Q: The target is the MJ1316 RNA cyclic group end recognition domain-containing protein from a Thermoprotei archaeon, and the binder is a 75-residue minibinder. Which surface of the target does the binder cover?
Target sequence: MTCVFYKYVVFRLRDFFNKVIWDPRERPEDYVVIFLSRGAPDDREIVSLKNLIKVYHRGFEIRTESGVKYIPFHRIIRIVNIREGKIIFSSPRLDKRDDEARKG
Starting binder: SEFERFEEVADEFQKRVLFVKDPEALKREFIRTYRRFRRRMIRRGYSEEDLEYLRRLFMYRLSKLENLIEELAEQ

Predicted complex (target, then binder):
């Protein structure tokens, strides 16, 4: 069960990133990726796909101010089209509603 | 347009890959098909911008076909 669902998510994300990097009809600057990043505020970091370098089987490389960073798909919390204000992908595991965090 | 026709052809290769005995041979045929489109566009005087657009479209569709081939191999 979990393995099949994980394969589906990886397959969809790989296709999405390949579309962004190659499809001439896409505008990479329209997309941001929010991912799990220990030590960052809220353990989250945001990157723009305008700097997308390469797509791998289970992750992607992106250029940042400090150099090239590899981000595995399983750390992706959310992908947003910021021009349209649309959520493209939301991780079932990582992108949780804040209902249970009301205790804080 | 040549881009719409290429997309339709790419869709057909994507469907065919589910049924062929040799998906890698099918991939090679798709690459040859792209080369035919490119040659025809050059003959008809398409711009370098148009040729680059086709190349990028092909690279995306090739990556998609490769993704499907990998999935089938894991069955």
């Amino acid at each position: 069960m979990t393995c099949v669902f994980y394969k589906y998510v990886v397959f969809r994300l790989r296709d999405f990133f390949n579309k962004v990097i190659w499809d001439p009809r896409e505008r990479p600057e329209d997309y941001v990726v929010i991912f799990l990043s220990r030590g960052a505020p809220d353990d989250r970091e945001i990157v723009s796909l305008k700097n997308l370098i390469k797509v791998y089987h289970r992750g992607f490389e992106i250029r940042t101010e400090s150099g090239v960073k590899y981000i595995p798909f399983h750390r992706i919390i959310r992908i947003v089209n910021i021009r349209e204000g649309k959520i493209i992908f939301s991780s079932p595991r990582l992108d949780k509603r804040d209902d249970e965090a009301r205790k804080g | 347009s040549e881009f719409e026709r290429f997309e339709e052809v790419a869709d057909e290769f994507q469907k065919r890959v589910l049924f062929v005995k040799d998906p890698e041979a099918l991939k090679r045929e798709f690459i040859r098909t792209y080369r035919r489109f490119r040659r025809r566009m050059i003959r008809r005087g398409y711009s370098e911008e148009d040729l680059e657009y086709l190349r990028r479209l092909f690279m995306y569709r090739l990556s998609k076909l490769e993704n499907l081939i990998e999935e089938l191999a894991e069955q």

A: It covers a helical face of the target, with Lys7, Phe11, Arg14, Asp15, Asn18, Lys19 and Trp22 along it, then the loop at Asp23, Pro24 and Arg25, with His57 at the edge. Most binder contacts come from its third helix: Tyr53, Arg56 and Leu57 near Pro24, Met59 and Tyr60 around Trp22, and Ser63, Lys64, Asn67, Glu70 and Glu71 further along. Glu7, on the first helix, reaches Arg25. All of this, structures and effects alike, comes from a structure prediction model rather than from measurement, and real binding may differ.

Q: Step 1 is Glu7Asp. Binder Glu7 forms a salt bridge with target Arg25. Does the Glu7Asp variant represent an improvement in binding to the target?

A: No; predicted binding is neither better nor worse, so the starting design remains the incumbent. Asp7 keeps the salt bridge with Arg25. Either acid carries the negative charge that this arginine calls for, which probably explains the tie.

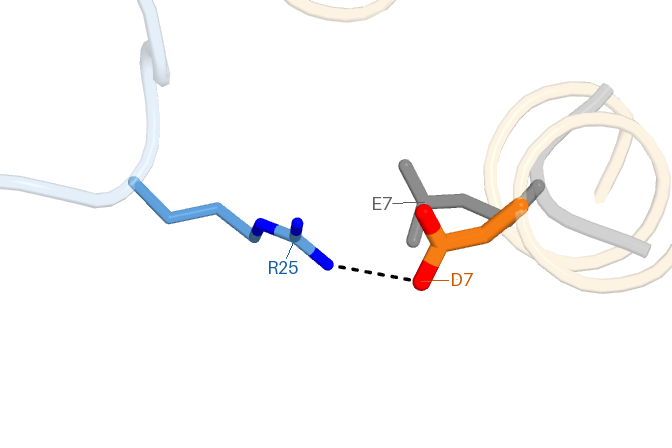
Close-up of Glu7Asp, with the old side chain in gray, the new one in orange and target Arg25 in blue. The close-ups each come from a single predicted structure, whose polar contacts are dashed; a bond that most other predictions lack is treated as absent in the text.

Q: Step 2 is Tyr53Leu, on the third helix, again on the starting design. Tyr53 rests against target Pro24. What is the effect of Tyr53Leu on the affinity of the binder for the target?

A: Affinity is predicted to decrease, and the incumbent stays. The variant has no reliable modelled pose, so leucine's contacts can't be read. A likely reason is that leucine is smaller and lacks the aromatic ring that tyrosine lays against the proline.

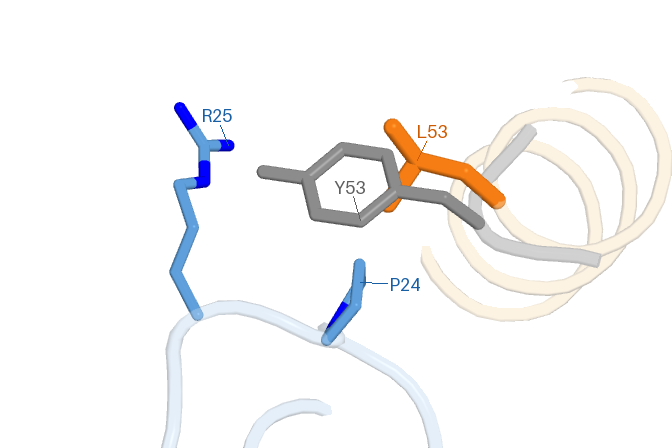
Close-up of Tyr53Leu, with target Pro24 and Arg25 drawn.

Q: Step 3 combines Glu7Asp, Glu48Pro and Arg61Trp. Glu7 holds Arg25, while Glu48, near the start of the third helix, and Arg61, further along it, have no steady contact with the target. Does the combination disrupt the binder's association with the target?

A: No, association is predicted to be promoted, and the triple variant becomes the incumbent. Asp7 still pairs with Arg25, and neither Pro48 nor Trp61 gains a steady contact. Elsewhere, Glu70 now touches Phe11, but Tyr60 loses its hydrogen bond to Asp15 and its contact with Asn18. Glu7Asp alone made no difference on the starting design, so the gain probably depends on one or both of the other changes. The contacts don't say which.

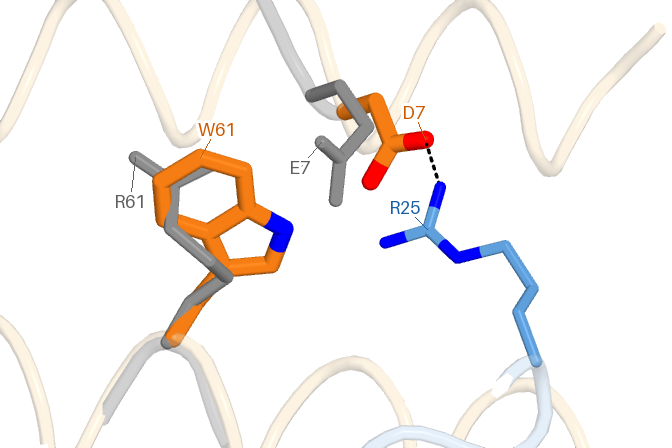
Close-up of Glu7Asp and Arg61Trp, with target Arg25 drawn.

Q: Step 4 adds Lys15Glu and Met59Lys to that incumbent. Lys15, on the first helix, has no steady target contact; Met59, on the third, lies against target Trp22. Does this pair represent an improvement in binding to the target?

A: Yes, a predicted improvement, and both changes are carried forward. Lys59 still lies against Trp22, perhaps because the long carbon chain of a lysine can cover an aromatic ring much as methionine does. Glu15 touches nothing steadily. Tyr60 regains Asn18, while Asn67 loses a hydrogen bond to the backbone of Phe11 and Glu70 its contact with that residue. The two changes can't be separated, so neither earns the credit alone.

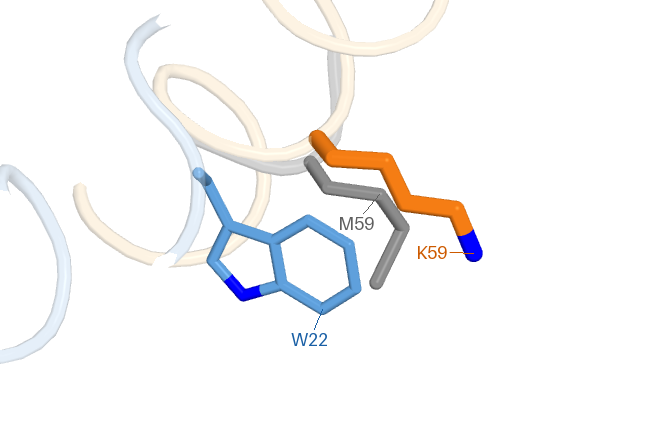
Close-up of Met59Lys, with target Trp22 drawn.

Q: Step 5 is Lys64Arg, by itself. Lys64 forms a salt bridge with target Asp15. What is the effect on the affinity of the binder for the target?

A: Affinity is predicted to increase, and Arg64 joins the incumbent. It keeps the salt bridge and also packs against Asp15. Nearby, Tyr60 regains its hydrogen bond to Asp15 and Leu68 settles on Phe11. The likely reason is that arginine keeps the positive charge Asp15 favors while offering a larger group to make contact.

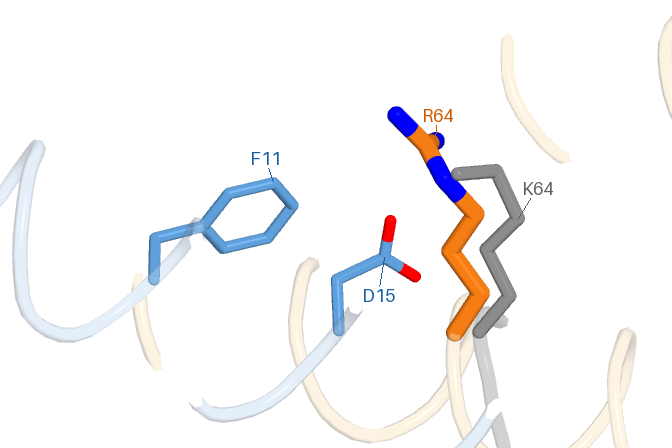
Close-up of Lys64Arg, with target Phe11 and Asp15 drawn.

Q: Step 6 makes three changes on the third helix: Arg56Tyr, Ser63Arg and Glu70Ile. Arg56 hydrogen-bonds to the backbone of Trp22 and lies against Trp22 and Pro24; Ser63 touches Asn18; Glu70 has a salt bridge with Arg14 and a hydrogen bond to His57. Does this set disrupt the binder's association with the target?

A: Yes, association is predicted to be strongly disrupted, and the incumbent stays as it was. The model settles on no dependable pose, so none of the three new side chains can be assigned contacts. One plausible contributor is isoleucine, which has no charge to offer Arg14, but the three changes come together and the blame can't be divided.

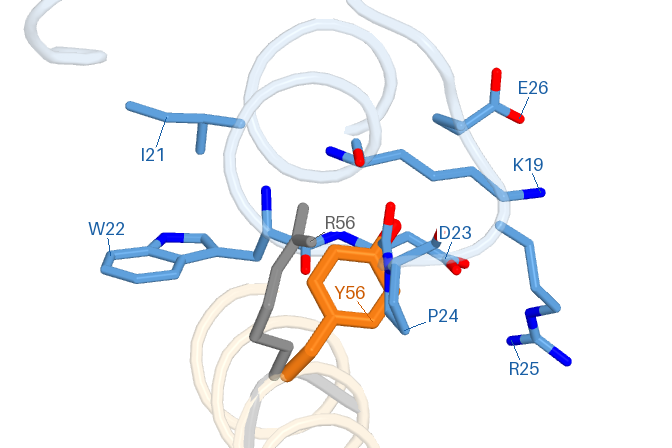
Close-up of Arg56Tyr laid onto the earlier design's pose, with target Lys19, Ile21, Trp22, Asp23, Pro24, Arg25 and Glu26 drawn.

Q: Step 7 is Asp11Asn with Leu18Lys, both on the first helix and both without steady target contact. Does this variant represent an improvement in binding to the target?

A: Yes, a predicted improvement, and both changes are kept. Neither new residue reaches the target. At the interface, Asn67 gains a hydrogen bond to Asp15 and Glu70 again touches Phe11, while Tyr60 loses its contacts with Asp15 and Asn18. That mixed exchange doesn't clearly explain the gain.

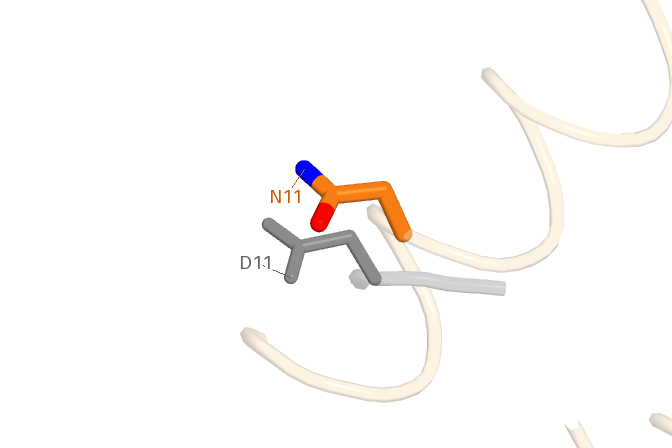
Close-up of Asp11Asn, with no target residue close enough to be drawn.

Q: Step 8 is Asn67Gln with Glu70Lys. Asn67 hydrogen-bonds to the backbone of Phe11 and to Arg14 and Asp15, and lies against Arg14. Glu70 touches Phe11, pairs with Arg14 and hydrogen-bonds to His57. What happens to the affinity of the binder for the target?

A: Affinity is predicted to decrease greatly, and the incumbent is unchanged. Gln67 keeps its hydrogen bonds to Phe11's backbone and Arg14 but not the one to Asp15. Lys70 retains only packing on His57, and Glu71 picks up a salt bridge with Arg14. Lysine shares Arg14's positive charge, so losing the acid at 70 is a likely part of the damage, though the glutamine may contribute.

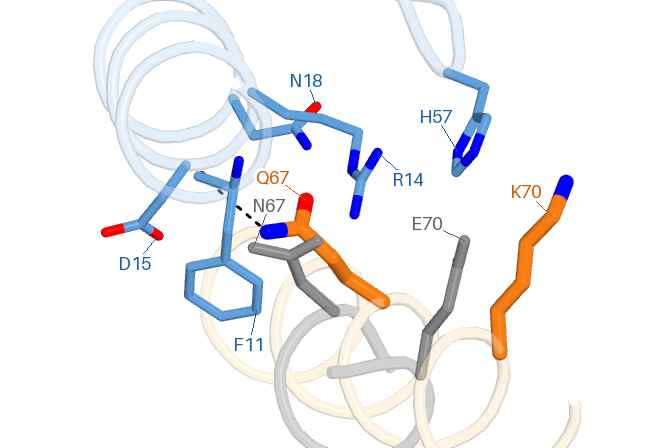
Close-up of Asn67Gln and Glu70Lys, with target Phe11, Arg14, Asp15, Asn18 and His57 drawn.

Q: Step 9 is Asp7Glu with Tyr46Phe. Asp7 has its salt bridge with Arg25; Tyr46, in a loop, has no steady target contact. Does this disrupt the binder's association with the target?

A: Yes, association is predicted to be disrupted, and the incumbent stays. Yet Glu7 keeps the salt bridge, Phe46 still touches nothing steadily, and Tyr60 even regains Asn18. The contacts don't explain the loss, and it can't be pinned on either change.

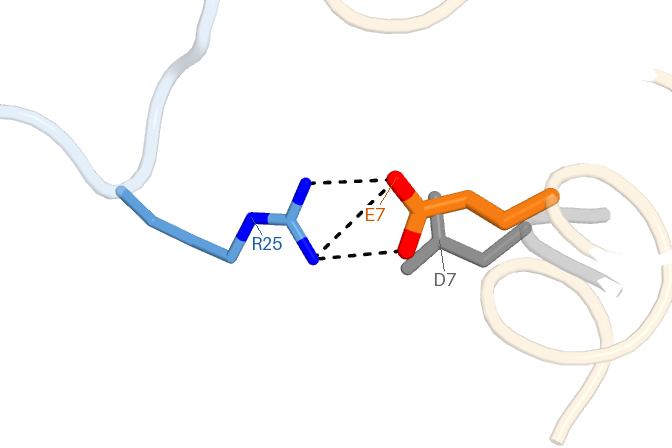
Close-up of Asp7Glu, with target Arg25 drawn.

Q: Step 10 is Arg56Pro alone. In the incumbent, Arg56 hydrogen-bonds to the backbone of Ile21 and Trp22 and lies against Trp22 and Pro24. Does Arg56Pro represent an improvement in binding to the target?

A: No, a large predicted regression, and the incumbent keeps Arg56. No trustworthy pose remains. Proline's side chain is short and cannot hydrogen-bond, so it probably can't replace what arginine does here.

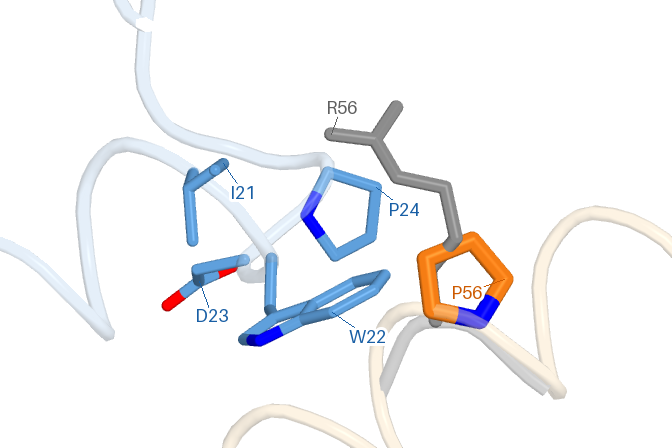
Close-up of Arg56Pro laid onto the earlier design's pose, with target Ile21, Trp22, Asp23 and Pro24 drawn.

Q: Step 11 is Tyr60Ile with Glu74Lys. Tyr60 lies against Lys19, Trp22 and Asp23, and Glu74 only grazes Lys7 and Phe11. How does this pair affect the affinity of the binder for the target?

A: Affinity is predicted to decrease greatly, so neither change is kept. The model gives no pose firm enough to read contacts from. Isoleucine lacks the aromatic ring that tyrosine places by Trp22, a probable cost, but the lysine at 74 changes at the same time.

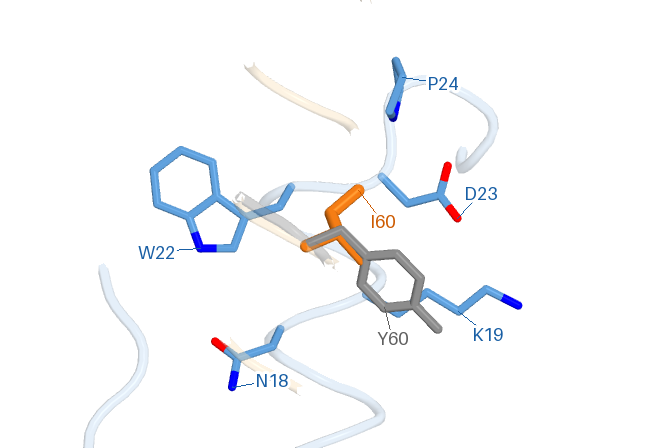
Close-up of Tyr60Ile laid onto the earlier design's pose, with target Asn18, Lys19, Trp22, Asp23 and Pro24 drawn.

Q: Step 12 is Leu57Asp with Glu74Leu. Leu57 lies against Pro24; Glu74 is the same marginal neighbor of Lys7 and Phe11. Does this pair disrupt the binder's association with the target?

A: Yes, association is predicted to be severely disrupted, and the incumbent stands. Asp57 still touches Pro24 and gains a salt bridge with Arg25, but it also sits near Asp23, which carries the same negative charge. Leu74 packs against Phe11, and Asn67 loses its hydrogen bond to Asp15. Repulsion from Asp23 is a likely contributor, though the two changes aren't separated.

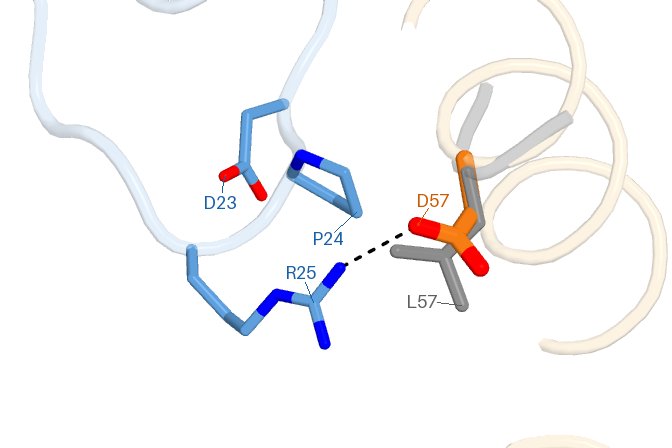
Close-up of Leu57Asp, with target Asp23, Pro24 and Arg25 drawn.

Q: Step 13 is Val20Ser, in a loop with no steady target contact. Does the Val20Ser variant represent an improvement in binding to the target?

A: Yes, a predicted improvement, and Ser20 enters the incumbent. Serine doesn't reach the target either, and no interface contact changes to account for the gain.

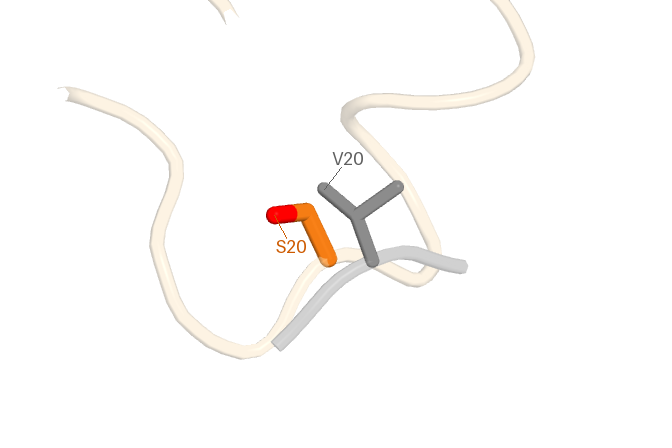
Close-up of Val20Ser, with no target residue close enough to be drawn.

Q: Step 14 is Tyr60Asp alone. Tyr60 still lies against Lys19, Trp22 and Asp23. What is the effect on the affinity of the binder for the target?

A: Affinity is predicted to decrease greatly, and Tyr60 stays in the incumbent. The pose is again too uncertain to give contacts. Aspartate is small, has no ring for Trp22 and brings a negative charge toward Asp23, which probably makes it a poor substitute.

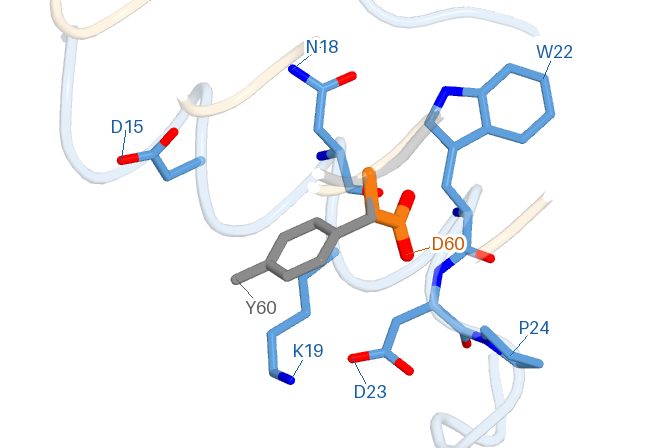
Close-up of Tyr60Asp laid onto the earlier design's pose, with target Asp15, Asn18, Lys19, Trp22, Asp23 and Pro24 drawn.

Q: Step 15 is Ile42Arg, on the second helix, where Ile42 has no steady target contact. Does it disrupt the binder's association with the target?

A: No, association is predicted to be unaffected, and the incumbent keeps Ile42. Arg42 makes no steady contact either, which is consistent with the tie.

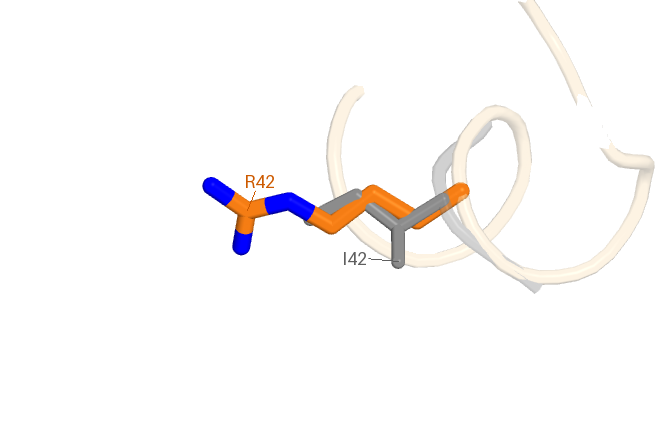
Close-up of Ile42Arg, with no target residue close enough to be drawn.

Q: Step 16 is Asp7Glu with Arg56Pro. Asp7 pairs with Arg25; Arg56 hydrogen-bonds to the backbone of Trp22 and lies against Trp22 and Pro24. Does this variant represent an improvement in binding to the target?

A: No, a large predicted regression, and the incumbent is retained. Neither new residue has a pose that can be relied on. Arg56Pro was about as damaging by itself in step 10, so the loss of arginine is probably enough to explain this result.

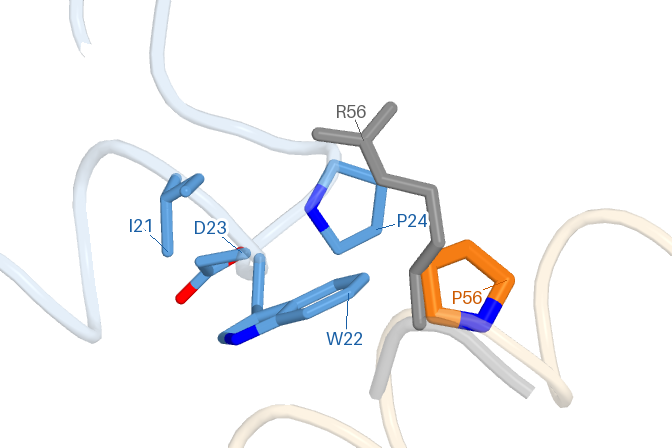
Close-up of Arg56Pro, with target Ile21, Trp22, Asp23 and Pro24 drawn.

Q: Which design is the overall best, and how does it differ from the start?

A: It is the incumbent from step 13, predicted to bind far better than the starting design. It carries Glu7Asp, Asp11Asn, Lys15Glu, Leu18Lys, Val20Ser, Glu48Pro, Met59Lys, Arg61Trp and Lys64Arg.
Final binder: SEFERFDEVANEFQERVKFSKDPEALKREFIRTYRRFRRRMIRRGYSPEDLEYLRRLFKYWLSRLENLIEELAEQ

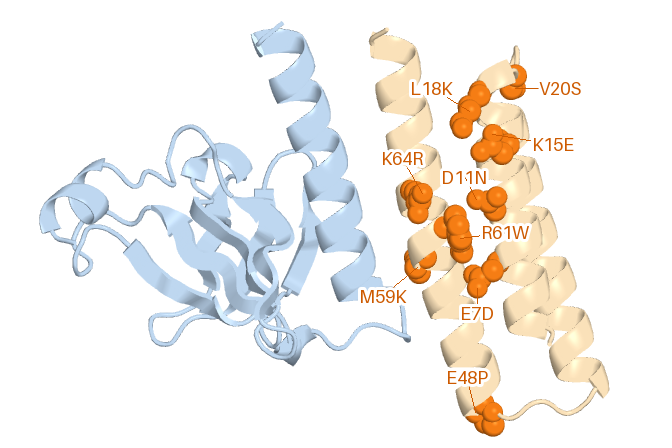
The whole final complex, with the target in pale blue, the binder in pale orange and the side chains that differ from the start as orange spheres.

Q: What, then, does this target want from a binder?

A: The predictions favor a third helix with a distinct job at each stretch. Around Pro24 and Trp22, they favor aromatic rings at 53 and 60: leucine at 53 is worse, and aspartate at 60 is far worse. Isoleucine at 60 also fails, though alongside another change. Position 56 wants arginine, which reaches the backbone of Trp22; proline there fails both alone and in company. Leucine at 57 suits Pro24, and an acid so near Asp23 looks risky. Lysine at 59 can lie against Trp22.

Further along, a positive residue at 64 suits Asp15, with arginine predicted better than lysine, although that contact isn't among those listed for the final model. Asparagine at 67 and glutamate at 70 serve Phe11, Arg14, Asp15 and His57; replacing the acid at 70 with lysine or isoleucine accompanies large losses, always with other changes present. At position 7, an acid pairs with Arg25, and the choice between aspartate and glutamate has no clear effect by itself.

Several predicted gains come with changes that never touch the target, such as Val20Ser. Residues away from the interface are therefore worth varying, even when the contacts can't say why they help.